# Minibinder changes against an OmpH family protein

The binder covers a helical surface of an OmpH family outer membrane protein from Quatrionicoccus australiensis, where patches of leucine, isoleucine and phenylalanine lie among charged and polar side chains. The binder is a 64-residue miniprotein that meets this surface with three helices and a loop. All structures and binding effects described here come from computer prediction, not from experiments.

Target sequence: MTVNHAAFPNPPQDISPAMQQSTPRTLALAALVALFSSTAFAEGTKIAFINSERIVREAPASILASKKIEGEFSARQAELQRSANELAEKQTYLAEKKGSLSESMLRSKESEIKDLTISFERRQREFREELQARQIEATSGILEKANEAIQRLAKKENLDMVIQDAVSVSQGVDITDRVLKLMAEE

Starting binder: MFSLRLAFAKNEEEFRHLAFLEFVEELDEYYEENDDGEGTLSPVEFNQGFQEFYQIAKEIFERQ

Structure prediction before any mutation:
């Protein structure tokens, strides 16, 4: 008993295995596509993105600068807080004793509180202004270090441009974490 | 808002000092926008404002 259609063991004809799909026109087109693919792999412009706000906030140098500034201002902070507390206590005391003080003593205490309040408000403003100036200086230093790290990374990876303002960025373009890591190694 | 530097405070004393500096920074930003840097808090407002800011900071960073 013969099997149905056993007369041809190879029904689908792959007659000419390698050359059957290799007409001169087909080979020429495949070669042209391969050549274009090879030449089309020339490196294009490499652009990266950096979030400079994250750099200033998260850089190890920023953490250290914040701790240094805290140490520099700790005594003035304590004095400002103590001054606020003492003045608030004087105001409370005067309110409680107002009815039992002579008119001249009341005026003396009110004048003292007024003078201390003016002094406190001046010292509060001075503290804020000095702290702001110190923080601007520290931020400028952090950004300078960041620029150095960015330049090294751009050279190492052949980046043509690093931008900090973009409407949309893909995750692969954002080098912020890598810059932060590089800054941490210094 | 609160900076990452508060997360790296070593102890409660350092955390409190850093929170105070952040509170003053927020005041400075507010007065620059609203009063040409001329505004101030009274002593009572200053104490109460910092105490509220500090409590919020402790909650955000889960400090005791």
């Amino acid at each position: 008993m013969t099997v149905n259609h056993a007369a041809f063991p190879n029904p689908p004809q792959d007659i000419s295995p390698a050359m059957q799909q290799s007409t001169p026109r087909t080979l020429a087109l495949a070669a042209l596509v391969a050549l274009f693919s090879s030449t089309a792999f020339a490196e294009g412009t490499k652009i990266a993105f950096i979030n400079s706000e994250r750099i200033v906030r998260e850089a190890p140098a920023s953490i250290l600068a914040s701790k240094k500034i805290e140490g520099e201002f700790s005594a003035r902070q304590a004095e400002l807080q103590r001054s606020a507390n003492e003045l608030a206590e004087k105001q409370t005391y005067l309110a409680e004793k107002k009815g039992s003080l002579s008119e001249s003593m009341l005026r003396s205490k009110e004048s003292e509180i007024k003078d201390l309040t003016i002094s406190f408000e001046r010292r509060q403003r001075e503290f804020r202004e000095e702290l702001q100036a110190r923080q601007i200086e520290a931020t400028s230093g952090i950004l300078e270090k960041a620029n150095e790290a960015i330049q090294r990374l751009a050279k190492k990876e052949n980046l043509d441009m690093v931008i900090q303002d973009a409407v949309s960025v893909s995750q692969g373009v954002d080098i912020t974490d890598r810059v932060l890591k590089l800054m941490a190694e210094e | 808002m609160f900076s990452l530097r508060l997360a790296f405070a070593k102890n409660e004393e350092e955390f409190r000092h850093l929170a105070f500096l952040e509170f003053v920074e927020e005041l400075d930003e507010y007065y620059e926008e609203n009063d040409d840097g001329e505004g101030t808090l009274s002593p009572v407002e200053f104490n109460q404002g910092f105490q509220e800011f500090y409590q919020i900071a402790k909650e955000i960073f889960e400090r005791q």

Each mutant is made from, and compared with, the parent sequence, meaning the best design up to that point. All changes are in the binder.

Mutant 1. H17Y replaces a helix 2 histidine that hydrogen bonds to target E70 and rests against target E70 and Q77. The predicted binding call is a loss, and the change is dropped. No reliable bound arrangement emerges, so the new contacts are unknown. Tyrosine may be too long for this polar spot.

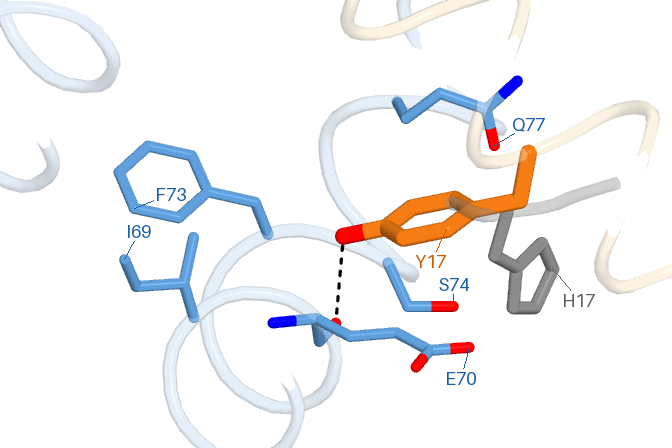
H17Y near target E70, F73 and Q77, with the old side chain in gray, the new one in orange and target residues in blue. Here and below, any dashes link polar atoms that lie close in one sampled model; only those that persist from model to model count as bonds in the text.

Mutant 2. L27I alters a helix 2 leucine that only grazes target Q124 and R128. The change leaves predicted affinity about conserved and is not kept. Isoleucine grazes the same pair, while binder Y31 loses its packing on target R128. Such a marginal contact probably accommodates either isomer.

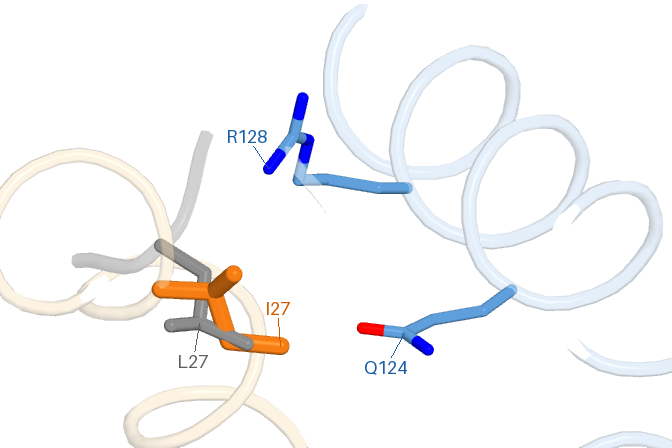
L27I beside target Q124 and R128.

Mutant 3. T40A shortens a loop threonine that lies against target E121, Q124 and R125. Predicted binding is sharply up, and this becomes the parent sequence. Alanine touches only target E121, so added contact does not explain the gain. A smaller, unbranched side chain may let the loop settle more comfortably.

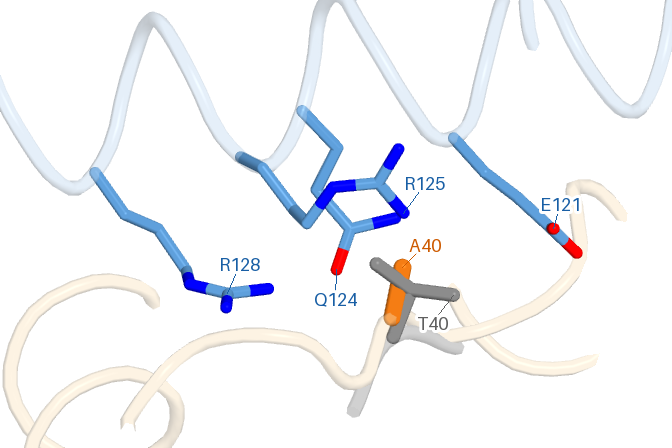
T40A with target E121, Q124, R125 and R128.

Mutant 4. E32D shortens a helix 2 glutamate that, in the new parent sequence, hydrogen bonds to target Q132. The prediction marks it as strongly affinity-reducing, and E32 stays. Aspartate makes no lasting target contact, and the backbone hydrogen bond from binder G37 to target R128 also goes. Shorter reach and aspartate's weaker preference for helices could both contribute.

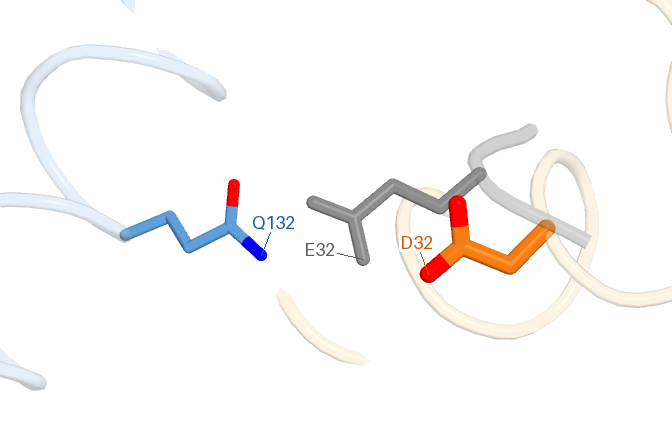
E32D and target Q132.

Mutant 5. S42I replaces a loop serine just before helix 3 that brushes target F120 and E121. It is predicted to be unfavorable for binding and is discarded. The binder sits differently, and isoleucine finds no steady partner. Serine often caps the start of a helix, a role isoleucine cannot fill, which may explain the shift.

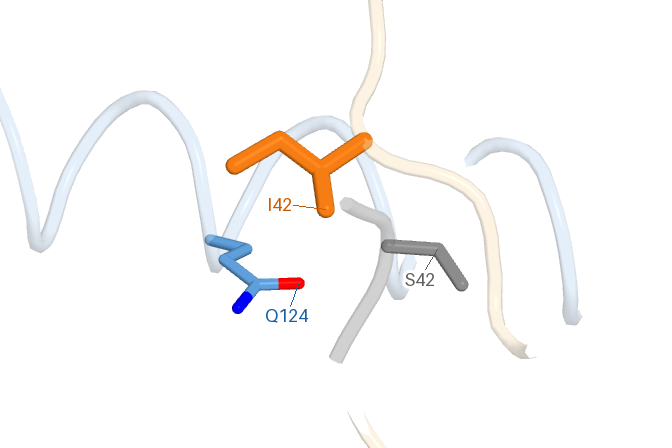
S42I near target Q124, with the old binder laid onto the new pose.

Mutant 6. E14D shortens a helix 2 glutamate that packs and forms a salt bridge with target K67, while lying near the like-charged target E70. The variant performs worse than the parent sequence in the model and is dropped. Aspartate loses target K67 but stays near E70, apparently keeping the repulsion without the attraction. Binder F8 also loses its backbone hydrogen bond to target K67, and binder L21 its contact with target I69.

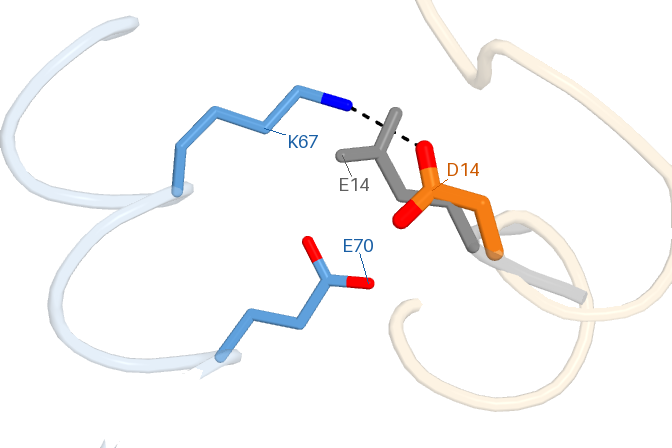
E14D with target K67 and E70.

Mutant 7. F20Y and S42T come together. Binder F20, in helix 2, lies against target Q77, Q81 and F127, while binder S42 skims target F120 and E121. The computed call is a large loss, and neither is kept. The model cannot place this binder with confidence. The tyrosine hydroxyl may crowd its site, or the loop may dislike a branched residue, as mutant 5 also suggests, but the effects cannot be separated.

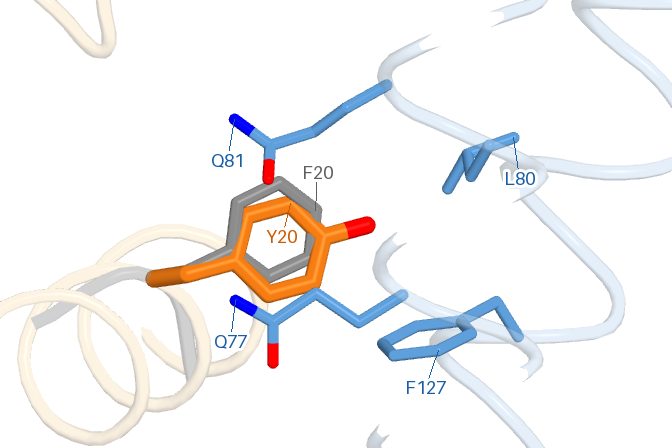
F20Y with target Q77, L80, Q81 and F127, the variant laid onto the earlier design's pose.

Mutant 8. L18I changes a helix 2 leucine resting on target E70. Predicted affinity improves, and the parent sequence now carries T40A and L18I. Isoleucine keeps that contact, and binder F2 gains packing on target S66, I69 and Q135. Binder F8 lets go of target I63 and K67, and binder E14 stops packing on target K67. The altered shape may help by letting the binder's N-terminus sit differently.

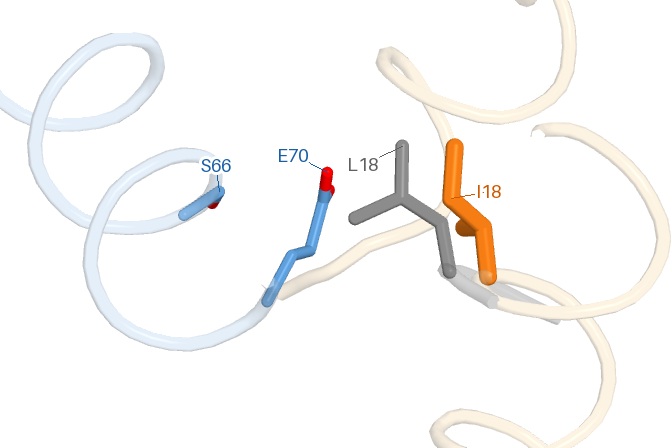
L18I beside target S66 and E70.

Mutant 9. F8Q and E38D replace a helix 1 phenylalanine, now without steady target contact, and a loop glutamate that grazes target R125. Modelled binding is far down, and both are dropped. Binder D38 gains a salt bridge to target R125, and binder Q8 brushes target I63. However, binder F2 loses its packing and binder K10 approaches the like-charged target K67. These side effects may outweigh the new bridge, though neither change can be blamed alone.

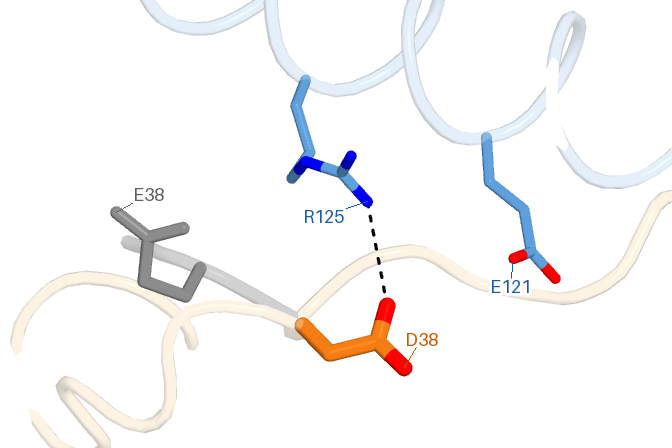
E38D with target E121 and R125.

Mutant 10. E13K and Y31L both fall in helix 2, where E13 has no steady target partner and Y31 lies on target R128. The pair is predicted to be strongly affinity-reducing and is not kept. Binder K13 also finds no partner, and L31 hardly reaches target R128. Binder F2 loses its contacts, although binder F8 regains target I63 and binder E14 forms a salt bridge to target K67. Losing an aromatic ring against arginine is a plausible cause, but the charge reversal may matter too.

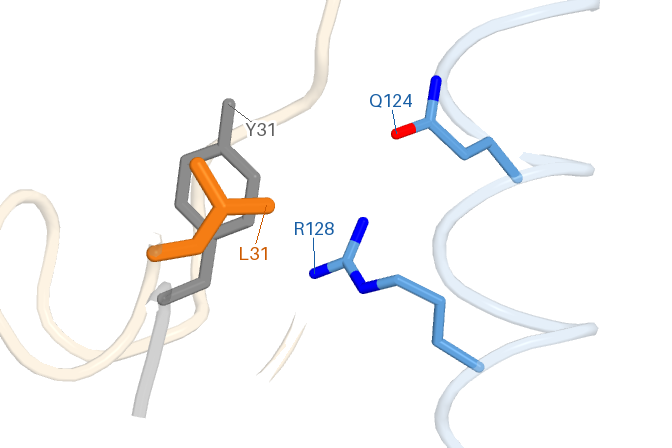
Y31L beside target Q124 and R128.

Mutant 11. E25L replaces a helix 2 glutamate that hydrogen bonds to target Q135. It is computed to be unfavorable for binding, and E25 stays. Leucine packs on target L131 and Q132 instead. Binder D28 loses packing on target R128 and Q132, and binder F2 on target Q135, while binder M1 and R5 gain contacts. Nonpolar packing seems a poor substitute for the hydrogen bond here.

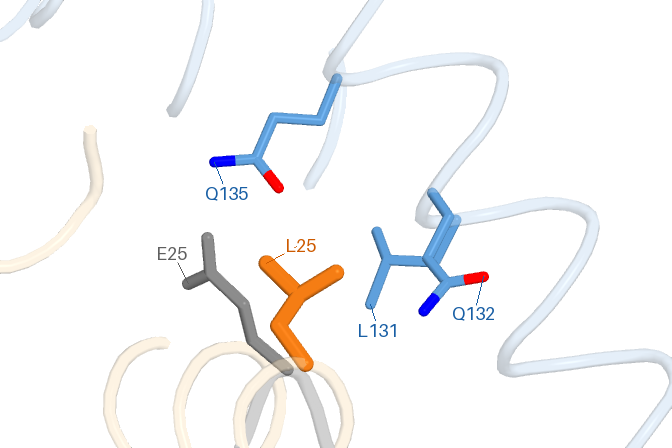
E25L with target L131, Q132 and Q135.

Mutant 12. L4E puts a charge in helix 1, where leucine rests against target E58 and I63. The variant is predicted to perform worse than the parent sequence and is dropped. Glutamate holds no steady contact, and binder F2 again loses its packing. An acid is probably ill suited to a spot between another acid and a hydrophobic side chain.

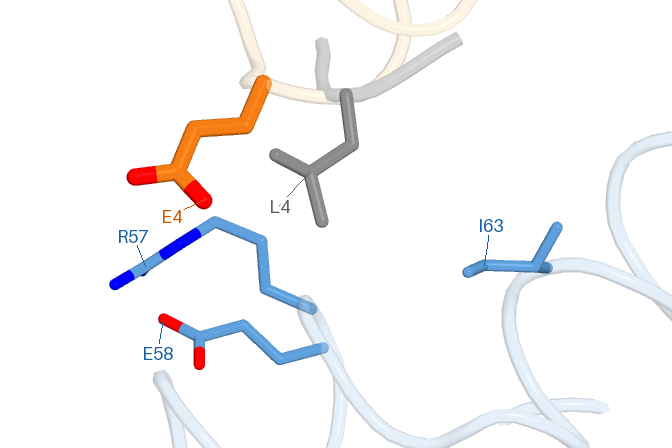
L4E near target R57, E58 and I63.

Mutant 13. R16Q removes the charge from a helix 2 residue that only brushes target Q77 and Q81. The predicted binding call is essentially no change, and R16 stays. Glutamine brushes the same pair, suggesting that this charge contributes little.

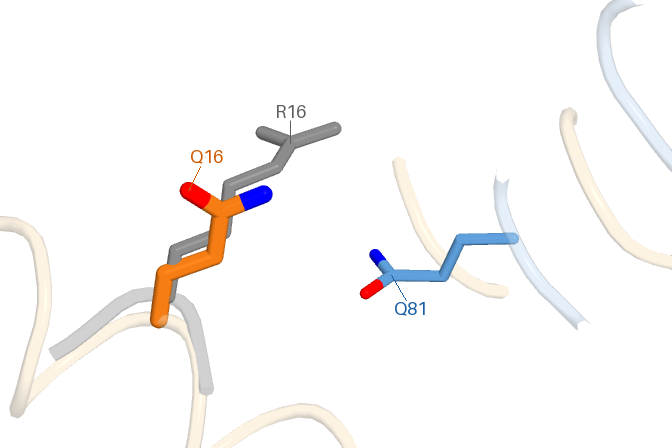
R16Q near target Q81.

Mutant 14. G39Q adds a side chain to a loop glycine whose backbone hydrogen bonds to target R128. Predicted affinity is severely compromised, and the change is discarded. The hydrogen bond survives, so the local contacts do not explain the result, although distant binder F2 loses its packing. The loop may need a backbone geometry that glycine adopts most easily.

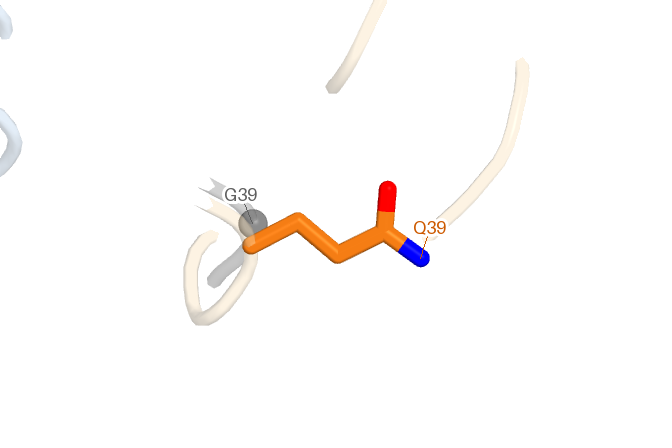
G39Q, with no target residue close enough to be drawn.

Mutant 15. M1G and V24M come together. The backbone of binder M1 hydrogen bonds to target S66, and binder V24, in helix 2, packs against target F127, R128 and L131. Computed binding is up, and both join the parent sequence. Binder G1 only skims target S66 and Q135, while binder M24 keeps target F127 and R128 but not L131. Binder R5 nears the like-charged target K67, and binder P43 leaves target T117. These contacts offer no clear explanation, and neither change can be credited alone.

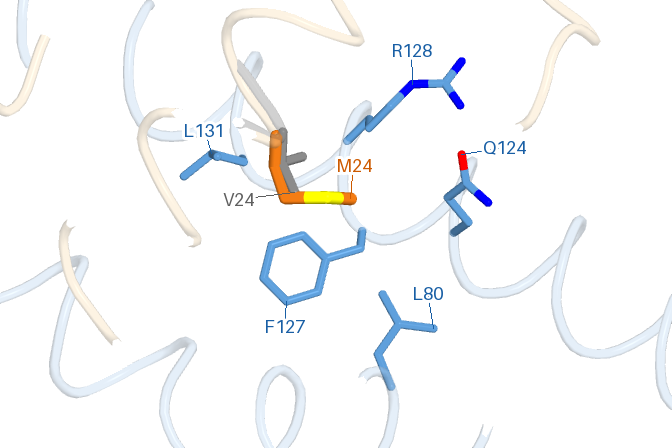
V24M with target L80, Q124, F127, R128 and L131.

Mutant 16. N47Y replaces a helix 3 asparagine that rests on target A84 and hydrogen bonds to target N85. The model marks it as affinity-reducing, and N47 stays. Tyrosine packs on target N85 but loses both original interactions. Binder E25 and P43 gain packing, while binder F2 leaves target S66, I69 and E70. A compact polar group probably fits better than a large ring.

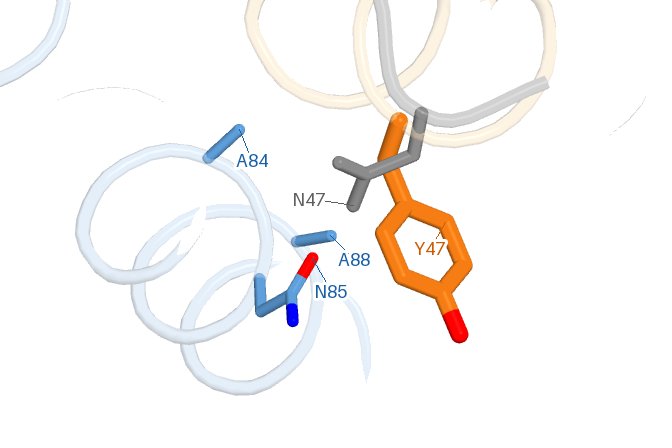
N47Y with target A84, N85 and A88.

Mutant 17. I18N makes the helix 2 residue resting on target E70 polar. It is predicted to be unfavorable for binding and is dropped. Asparagine scarcely touches target E70, and binder F2 leaves target S66, I69 and E70, although binder F8, E14 and E25 gain contacts. Together with mutant 8, this suggests that both nonpolar bulk and isoleucine's particular shape matter.

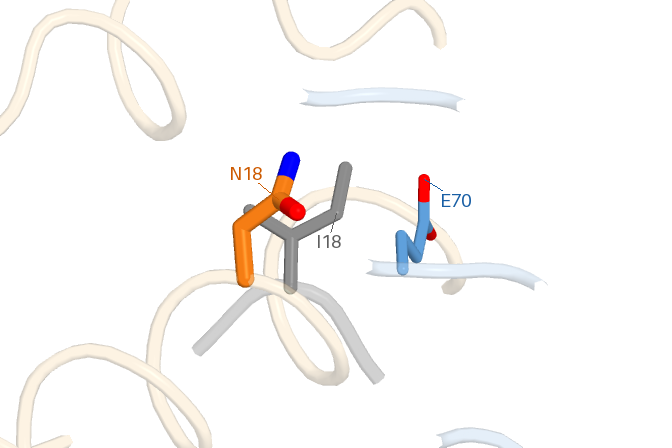
I18N beside target E70.

Mutant 18. P43A replaces a proline at the start of helix 3 that lies against target A84, L87 and F120. The variant performs on par with the parent sequence in the model and is not adopted. Alanine keeps all three contacts, though binder F2 loses target E70. A small nonpolar side chain appears sufficient.

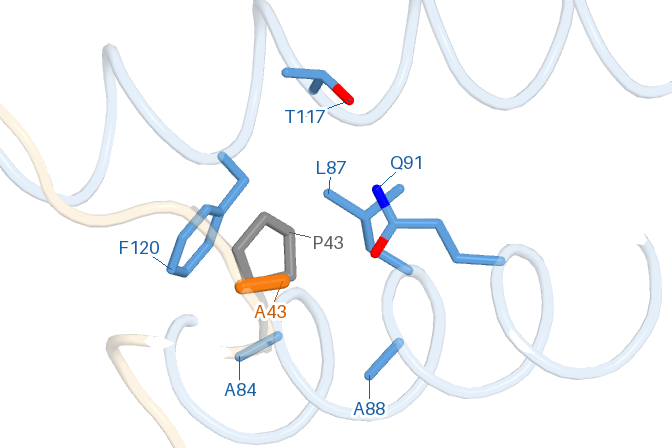
P43A with target A84, L87 and F120.

The best design overall is mutant 15, which carries M1G, L18I, V24M and T40A. Its interface is modelled with confidence, and it is predicted to bind far better than the starting binder.

Final binder: GFSLRLAFAKNEEEFRHIAFLEFMEELDEYYEENDDGEGALSPVEFNQGFQEFYQIAKEIFERQ

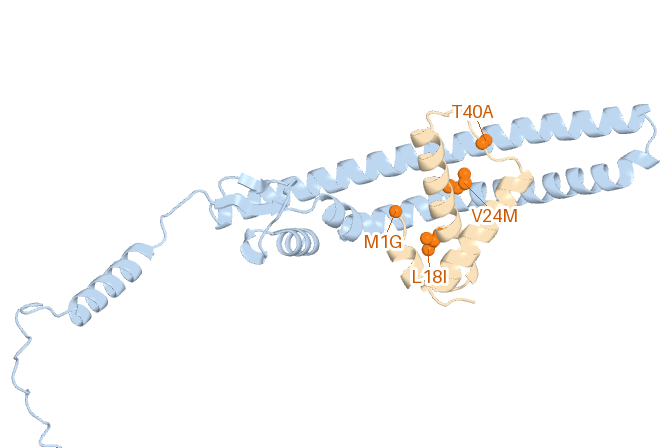
The final complex, with the target in pale blue, the binder in pale orange and side chains that differ from the start as orange spheres.

The predictions favor a binder that covers this target's hydrophobic patches with nonpolar side chains. Binder F20, L21 and M24 gather on target F127, and binder P43 (or alanine) and F46 on target F120. Binder L4 covers target I63, while isoleucine is the best of the residues tried at 18, against target E70. Binder F2 spans target S66, I69 and Q135 and loses contact in many weaker mutants, although it is never changed directly.

Around these patches, the predictions favor polar side chains of the right length: binder H17 by target E70 and Q77, E25 by target Q135, and N47 by target N85. Glutamate is preferred to aspartate at binder positions 14 and 32. In the loop, whose backbone hydrogen bonds to target Q124, R125 and R128, they favor small residues: G39, A40 and S42. Binder positions 16 and 27 tolerate the one change tried at each. On the same predicted evidence, avoid added bulk in the loop, tyrosine at 17 or 47, leucine at 25, an acid at 4 and asparagine at 18.